The target is the nucleoid occlusion factor SlmA from Corynebacterium, possibly just one domain of it. Its site is a mostly helical surface, with small and nonpolar residues set among charged ones, and it faces a three-helix minibinder of 76 residues.

Target sequence: MVGRYSGPMSRKSATERRADALTAARRLIVEQGIEAASVRNVAAAAGMSAGSLRHIFPSHEDLFVALLEDAETTVGSRIGELIDRSRGGEDTDDVPADGSGCTPADRRRALALELLLQVEPVGGGDAGGRPTPAGGGTRSDLLAQLAVLTANPGNTRLAEVRRRTGQALDGLCLHVVRELLADTSADPAAVDVQATALELRLILDGTALRVLENSDFGEEQVRKFLAHTLDRLIPPS

Starting binder: MTIAEAFDKLEELKEELVDAVYDDNDEEKKRRIKRKIKRLRDEVLRQAAEENDSDSALLRFMFNLFYGRFERYFED

In silico complex, binder last:
């Protein structure tokens, strides 16, 4: 629908229009660059009037802030689901016949790996070339976020959103390190937990950039690499 | 309430608040939704304090970060 709807029967909700606009903006940014994400182009690609778009996003800054923030909520919900399942789902029927993954320590390490995978750009339809149905943390999401940030290096509002995201990623890494160290016989006073968590965080960042650089470095390669990384940083007992 | 249920509820309330702000412009509805979000935050923080483990500490920290981003909708 290229034309403008003015009838009430054809209206989408503000929530739906907001989601459509963000999807359109991400696609335009990734395919054509940040400058293609004008109000006119985003509105047209989302099937809404420029006035409707400006009602929801009065400025480009509002659109860009929303684009960055949208990925945070999706990742947070997925992380919460994984942790809640691990607490309530101690089911021995899922234990492999060879006993692998059957101890509480084995399950915590497996969970840690799955949590780290949620924040790498290997999820959704982008990995392996499939269409992206609604993927936060996908390759396209990261590319769009980087384009927004590099085009607006002095924007304090965008910087604050990114700072909050970085704090959450730091918290995830600290959580993973603490959980895995608790399963070892290592003296807690002998391990610099903060430095180990920072090292893990920097490895995640580098891994994400590697995924953007190399289409063959996908979910399986990232999973193997991060599993190796956890074993090196916090050796199993 | 599980932590996944709390995040799902927050997302649902966010959608309701966005619609109340941009479609309805209904001050009573906005106020009601804001109260629900505050109660949800308080419940999550209370449960996290009771459980006192690293999973709950992480989820409380992440929930507070996400709650903070709704601050512009709470100004009045």
């Amino acid at each position: 629908m290229v034309g403008r709807y003015s009838g009430p029967m054809s209206r989408k909700s503000a929530t739906e229009r907001r989601a459509d606009a963000l999807t359109a903006a991400r696609r335009l940014i990734v395919e054509q660059g940040i400058e293609a994400a004008s109000v006119r182009n985003v509105a047209a690609a989302a099937g809404m009037s420029a006035g409707s778009l400006r009602h929801i996003f009065p400025s480009h800054e509002d659109l860009f802030v929303a684009l960055l923030e949208d990925a945070e909520t999706t990742v947070g919900s997925r992380i919460g689901e994984l942790i809640d399942r691990s607490r309530g789902g101690e089911d021995t029927d899922d234990v492999p016949a060879d006993g692998s993954g059957c101890t509480p320590a084995d399950r915590r390490r497996a969970l840690a790996l799955e949590l780290l995978l949620q924040v790498e750009p290997v999820g959704g339809g982008d990995a392996g070339g499939r269409p992206t149905p609604a993927g936060g943390g996908t390759r396209s999401d990261l590319l769009a976020q980087l384009a927004v940030l590099t085009a607006n290096p002095g924007n304090t509002r965008l910087a604050e959103v990114r700072r909050r995201t970085g704090q959450a990623l730091d918290g995830l890494c600290l959580h993973v390190v603490r959980e895995l160290l608790a399963d070892t016989s290592a003296d807690p006073a002998a391990v610099d937990v903060q430095a180990t968590a920072l090292e893990l965080r920097l490895i995640l960042d580098g891994t994400a950039l590697r995924v953007l650089e190399n289409s063959d470095f996908g979910e399986e390669q990232v999973r193997k690499f991060l599993a190796h990384t956890l074993d090196r940083l916090i050796p199993p007992s | 309430m599980t932590i996944a249920e709390a995040f799902d509820k927050l997302e649902e309330l966010k959608e309701e608040l966005v619609d109340a702000v941009y479609d309805d412009n209904d001050e009573e509805k906005k106020r009601r939704i804001k109260r629900k979000i505050k109660r949800l935050r308080d419940e999550v923080l209370r449960q996290a304090a009771e459980e006192n483990d690293s999973d709950s500490a992480l989820l409380r920290f992440m929930f507070n970060l996400f709650y903070g981003r709704f601050e512009r909708y709470f100004e009045d």

Every structure here, and every gain, loss or tie, is computed rather than measured. Each variant carries swaps in the binder and is compared with the reference, the best design so far.

## Variant 1

Up, down or flat: predicted binding after p.Leu65Asp?

Down. Leu65, in the binder's third helix, rests against the target's Ala168, and with aspartate the model cannot place the binder reliably. A short, charged side chain is probably a poor substitute beside alanine's methyl group. The starting design remains the reference.

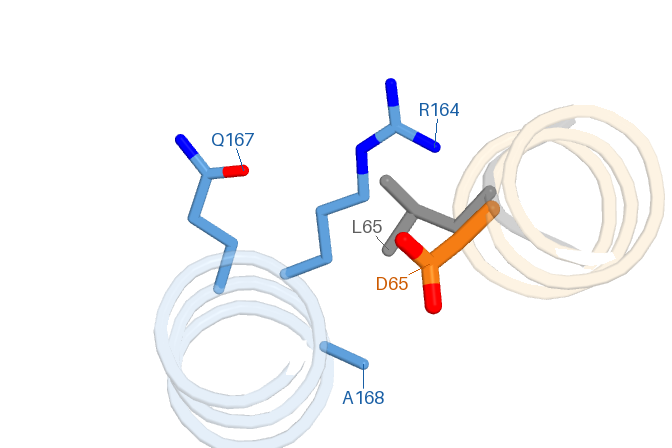
p.Leu65Asp near the target's Arg164, Gln167 and Ala168, with the old side chain gray, the new one orange and target residues blue. These views use one predicted model apiece and draw its polar contacts as dashes; some don't hold up in repeat predictions, and the text doesn't count them.

## Variant 2

Do p.Thr2Ala, p.Phe7Leu and p.Leu58Lys compromise predicted binding?

Yes, severely. In the reference, Thr2 grazes the target's Asp84, Phe7 lies over its Gly76 and Ser77, and Leu58 sits against its Leu172 and His175. No dependable arrangement emerges for the variant. Shrinking the ring or putting charge against a leucine could each hurt, but the swaps cannot be separated. All are dropped.

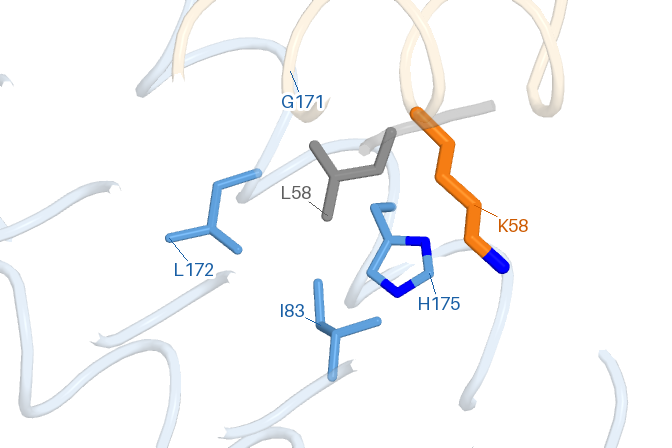
p.Leu58Lys beside the target's Ile83, Gly171, Leu172 and His175.

## Variant 3

Are p.Asp19Leu, p.Asp23His and p.Leu65Arg a predicted upgrade?

No, a downgrade, and the reference stays. In the first helix, Asp19 hydrogen-bonds to the target's Thr15, while Asp23 bonds to its Ala14 backbone and forms a salt bridge with its Arg17. The variant removes both carboxylates and the leucine facing the target's Ala168. Its placement is uncertain, and no single swap can be blamed.

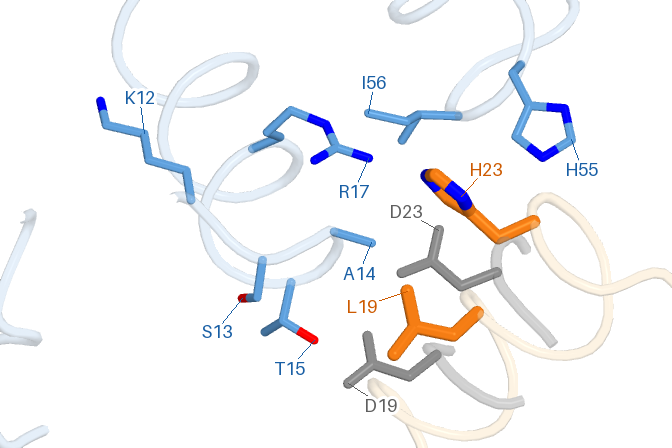
p.Asp19Leu and p.Asp23His near the target's Ala14, Thr15 and Arg17.

## Variant 4

In the model, do p.Thr2Asn and p.Asp19His tighten or loosen the complex?

They loosen it, and neither is kept. Thr2 only brushes the target, whereas Asp19 bonds to both the backbone and side chain of the target's Thr15. That makes the bulkier histidine the likelier culprit, though the swaps come together and yield no trustworthy structure.

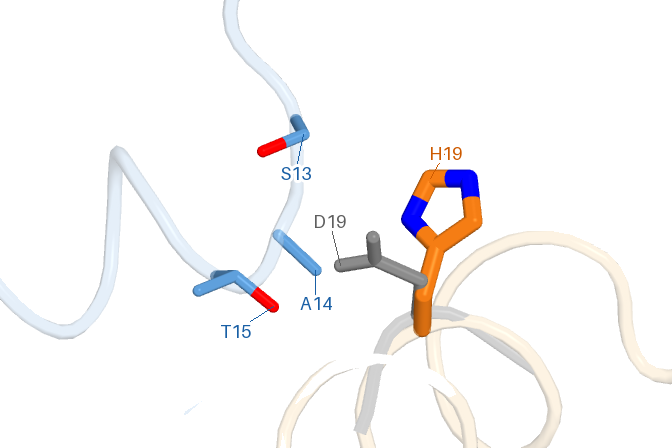
p.Asp19His, laid onto the reference's pose, near the target's Ser13, Ala14 and Thr15.

## Variant 5

Does predicted binding go up, go down or stay flat with p.Ser56Pro and p.Phe61Val?

It goes far down, so both are discarded. In the third helix, Ser56 hydrogen-bonds to the target's Arg87 and Phe61 leans on its Gln167. The variant finds no convincing fit. Proline lacks serine's hydroxyl and can distort a helix, and valine is a weak helix former, so either might contribute.

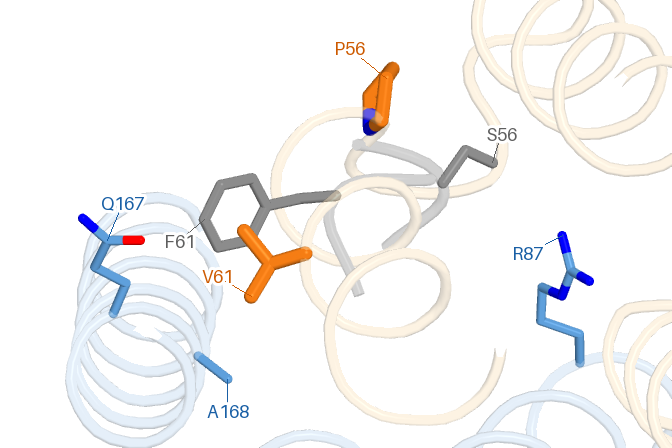
p.Ser56Pro and p.Phe61Val with the target's Arg87, Gln167 and Ala168.

## Variant 6

Is binding expected to suffer from p.Asp53Asn and p.Ser54Val?

Yes, it is compromised, and the reference stands. Asp53, in the loop before the third helix, forms a salt bridge with the target's Arg87, and Ser54 bonds to its His175 and Glu179. The model leaves the variant's position unresolved. Removing a charge and a hydroxyl plausibly weakens this polar cluster.

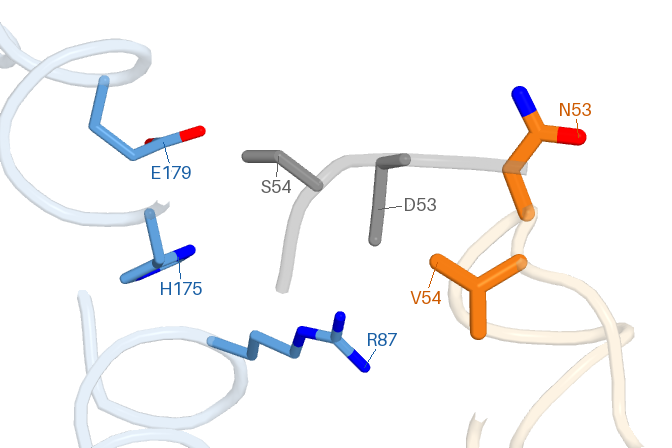
p.Asp53Asn and p.Ser54Val, laid onto the reference's pose, near the target's Arg87, His175 and Glu179.

## Variant 7

Is p.Phe61Gln an upgrade in the model?

Yes, an upgrade. Phenylalanine only leans on the target's Gln167, whereas glutamine hydrogen-bonds to that residue's backbone, which suggests that an amide suits this spot better than a ring. Elsewhere, Ile3 settles onto the target's Gly80 and Ile83 and Met62 onto its Gly76, while Leu59 and Leu65 lose some packing. This variant becomes the reference.

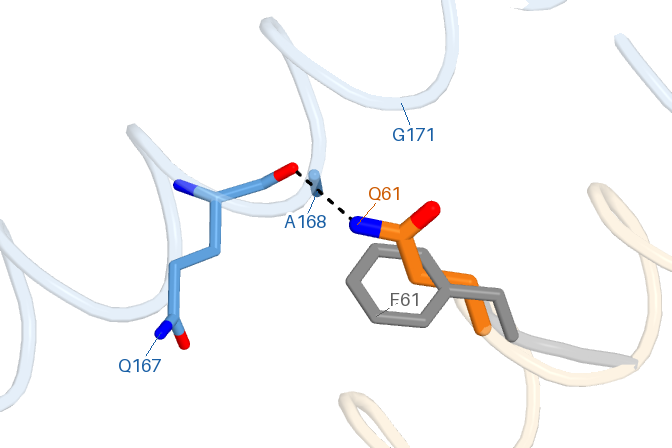
p.Phe61Gln beside the target's Gln167, Ala168 and Gly171.

## Variant 8

Does p.Asp55Glu tighten or loosen the modelled complex?

It loosens it. Early in the third helix, Asp55 forms a salt bridge with the target's Arg87 and a hydrogen bond with its His175. Glutamate keeps the bridge but merely touches the histidine, and the binder's Asp53 loses its own bridge to Arg87. With charge unchanged, the extra length seems to be the trouble. Aspartate stays.

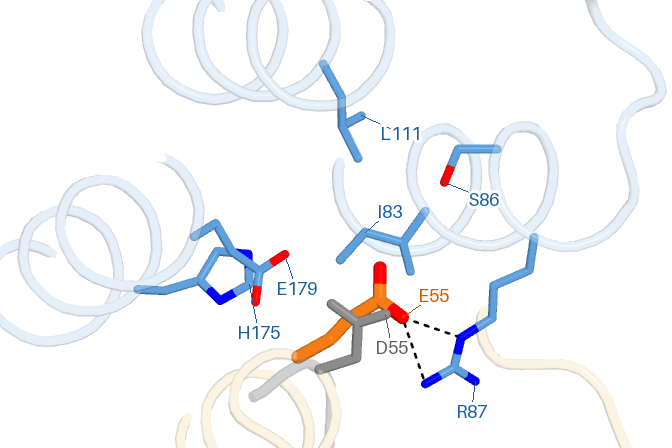
p.Asp55Glu among the target's Ile83, Arg87, His175 and Glu179.

## Variant 9

Up, down or flat: computed binding after p.Gly68Ser and p.Arg69Gln?

Flat. Further along the third helix, Ser68 bonds to the target's Arg164, which glycine hardly reaches. Gln69 trades salt bridges with the target's Glu69 and Glu72, and a bond to its Thr165, for hydrogen bonds to its Glu72 and Thr73. The binder's Gln61 also loses its backbone partner. Gains and losses apparently cancel, and the reference is unchanged.

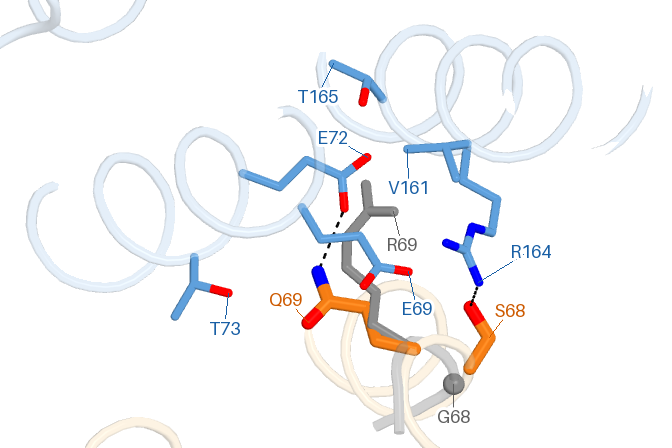
p.Gly68Ser and p.Arg69Gln near the target's Glu69, Glu72, Thr73 and Arg164.

## Variant 10

Do p.Glu15Leu, p.Glu51Gln and p.Phe70Gln compromise modelled binding?

Yes, badly. Leu15 still touches the target's Thr15 but lacks the hydrogen bond made by Glu15's backbone. Gln51, in the second helix, gives up the salt bridge to the target's Arg87, while Gln70 newly reaches its Arg164. The binder shifts, and Ile3 comes away from the target. Lost anchoring may explain the fall, though no swap is isolated. None is kept.

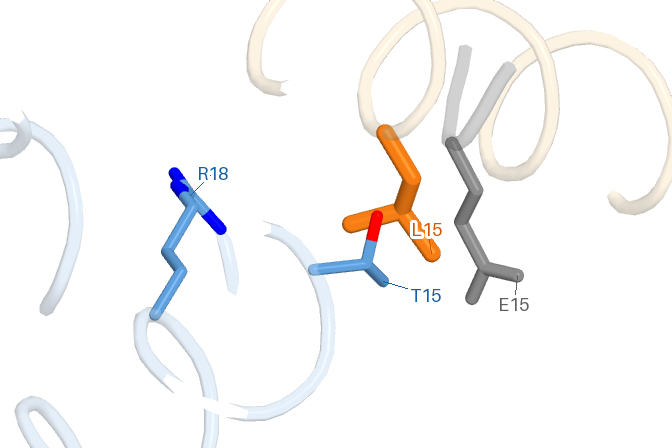
p.Glu15Leu beside the target's Thr15 and Arg18.

## Variant 11

Do p.Arg46Lys, p.Asp55Gln and p.Arg69Gln amount to a predicted upgrade?

No, a downgrade, so they are set aside. Binder position 46 makes no lasting contact either way. Gln55 reduces the salt bridge with the target's Arg87 to a hydrogen bond and stops bonding to its His175. Gln69 forfeits the bridges to the target's Glu69 and Glu72. The result fits a preference for a short side chain at binder position 55, without proving it.

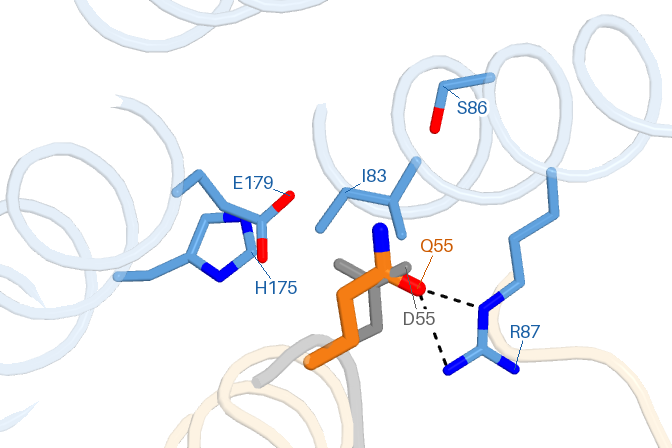
p.Asp55Gln among the target's Ile83, Arg87, His175 and Glu179.

## Variant 12

In the model, do p.Ala4Ser and p.Phe66Leu tighten or loosen the complex?

They tighten it. At the start of the first helix, Ser4 keeps alanine's contacts with the target's Glu81 and Asp84 and adds a side-chain hydrogen bond to Asp84. Phe66 lies against the target's Glu72 and Gly76, whereas Leu66 only skims its Glu72 and Thr73. The hydroxyl offers the readier explanation, but credit belongs to the pair, and both enter the reference.

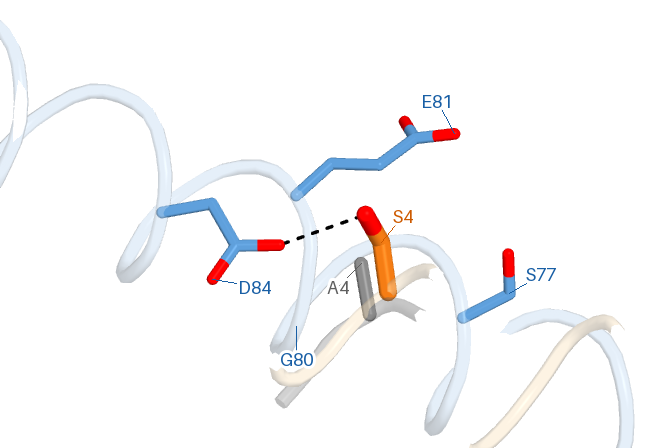
p.Ala4Ser near the target's Ser77, Gly80, Glu81 and Asp84.

## Variant 13

Up, down or flat: expected binding after p.Leu65Ala and p.Leu66Lys?

Sharply down. Leu65 now rests on the target's Arg164, a contact that alanine does not keep. Lys66 just grazes the target's Thr73 and forms no salt bridge with its Glu72. Farther off, the binder's Asp55 loses its bridge to the target's Arg87. This stretch of helix probably needs nonpolar bulk, and both leucines stay.

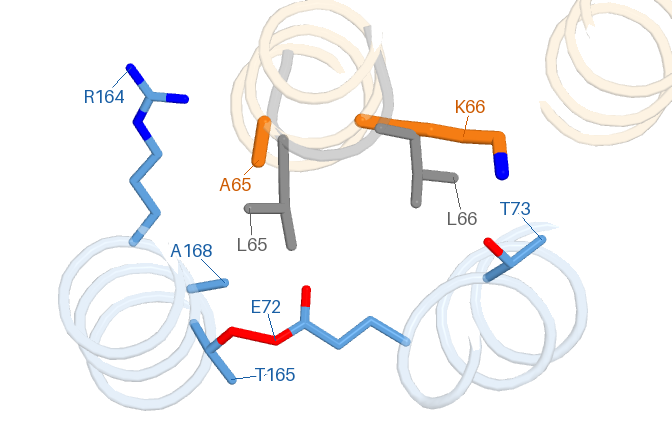
p.Leu65Ala and p.Leu66Lys near the target's Glu72, Thr73, Arg164 and Ala168.

## Variant 14

Do p.Tyr22His and p.Leu65Arg compromise predicted binding?

Yes, greatly, and both are dropped. Late in the first helix, His22 keeps tyrosine's contacts with the target's Ala14, His55 and Ile56 and adds a bond to its His55 backbone. Arg65 exchanges packing on the target's Arg164 for a salt bridge with its Glu72. These new bonds do not explain the fall. Weaker packing might, since the binder's Ile3 also leaves the target's Gly80 and Ile83.

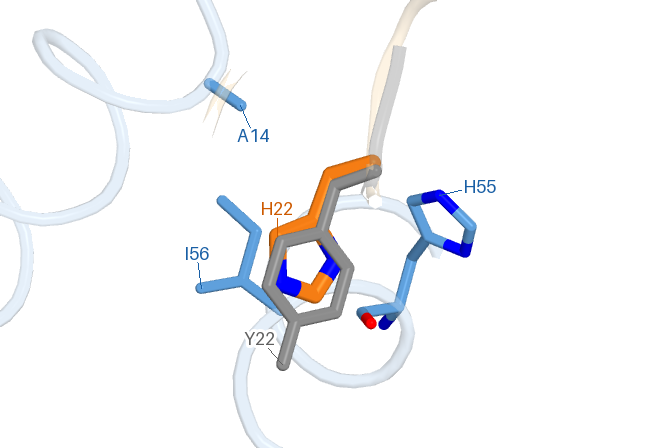
p.Tyr22His beside the target's Ala14, His55 and Ile56.

## Variant 15

Are p.Gly68Ser and p.Arg69Gln a predicted upgrade on the current reference?

Yes, an upgrade, and both are carried forward. Ser68 both bonds to and nestles against the target's Arg164. Gln69 gives up the salt bridge with the target's Glu72 but hydrogen-bonds to its Glu72, Thr73 and Glu69 backbone. The same pair is neutral in variant 9, so the intervening Ser4 and Leu66 may matter. Leu66, close by, now sits more firmly on the target's Thr73.

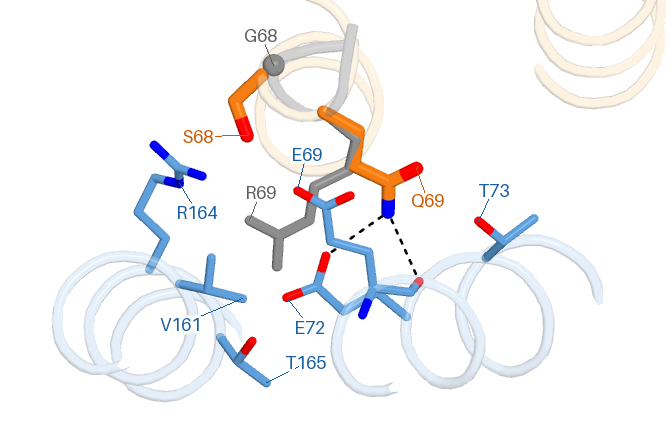
p.Gly68Ser and p.Arg69Gln with the target's Glu69, Glu72, Thr73 and Arg164.

## Variant 16

Do p.Ile3Ala, p.Met62Ile and p.Tyr73Trp tighten or loosen the computed complex?

They tighten it, giving a new reference. Ala3 keeps isoleucine's contacts with the target's Gly80 and Asp84 but not its Ile83, which the binder's Leu59 now covers. Ile62 lies on the target's Gly76 and Ile79, as methionine does, and neither ring at binder position 73 holds a contact. Asp55 and Gln61 regain bonds to the target's His175 and Gln167. The binder may be seated better, but the contacts single out no swap.

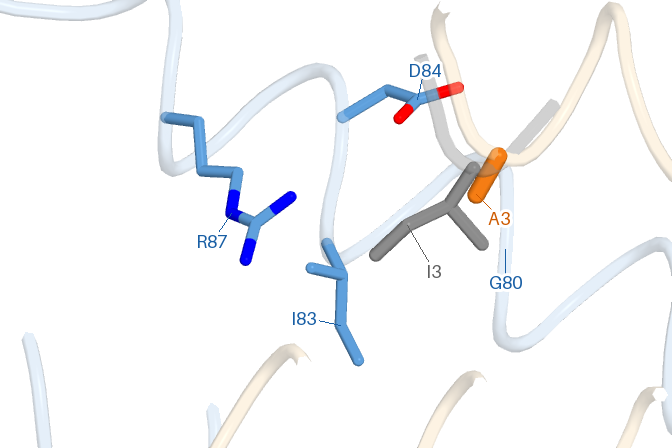
p.Ile3Ala near the target's Gly80, Ile83, Asp84 and Arg87.

## Variant 17

Up, down or flat: predicted binding after p.Val18Ile?

Flat. In the first helix, both side chains rest on the target's Ala14 and Arg18. The extra carbon finds no new partner, which probably explains the tie. Valine stays.

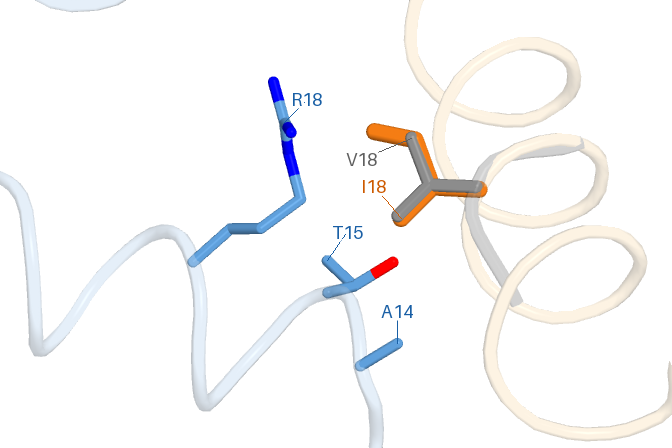
p.Val18Ile beside the target's Ala14, Thr15 and Arg18.

## What the predictions favor

The best design is variant 16, with a confidently modelled interface and predicted binding far better than the start's. It carries p.Ile3Ala, p.Ala4Ser, p.Phe61Gln, p.Met62Ile, p.Phe66Leu, p.Gly68Ser, p.Arg69Gln and p.Tyr73Trp.

Final binder: MTASEAFDKLEELKEELVDAVYDDNDEEKKRRIKRKIKRLRDEVLRQAAEENDSDSALLRQIFNLLYSQFERWFED

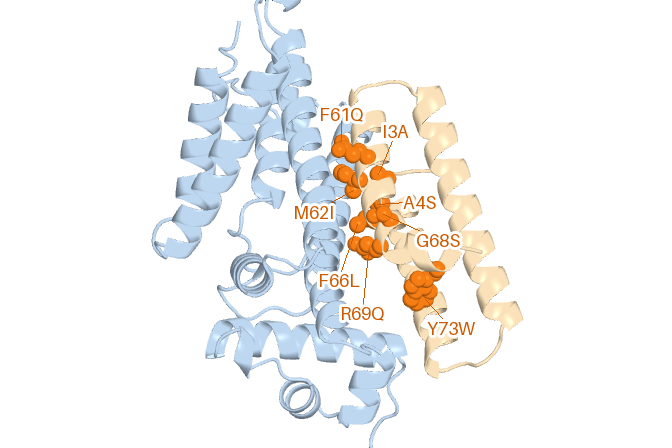
The whole final complex, with the target pale blue, the binder pale orange and side chains that differ from the start as orange spheres.

The predictions favor a nonpolar center. The binder's Phe7, Leu58, Leu59 and Ile62 cover the target's Gly76, Ile79, Gly80, Ile83 and Leu172, while Leu65 and Leu66 lie against its Glu72, Thr73 and Arg164. Every variant that replaces Leu65 fares worse, though only aspartate is tested alone.

Around that center, the models favor well-placed polar groups. Gln61, reaching the target's Gln167 backbone, is the only swap shown to help by itself. Ser4, Ser68 and Gln69 supply hydrogen bonds to the target's Asp84, Arg164, Glu72 and Thr73, each as part of a successful combination. The binder's Glu51 and Asp53 offer negative charge to the target's Arg87, with Ser54 and the short Asp55 bonding to its His175. The binder's Asp19 and Asp23 hold the target's Ala14, Thr15 and Arg17, beside the Tyr22 ring on its His55 and Ile56.

The predictions argue against charging or shrinking the binder's Leu65, lengthening its Asp55 and, less directly, charging its Leu58 or removing the acids that face the target's Thr15, Arg17 and Arg87.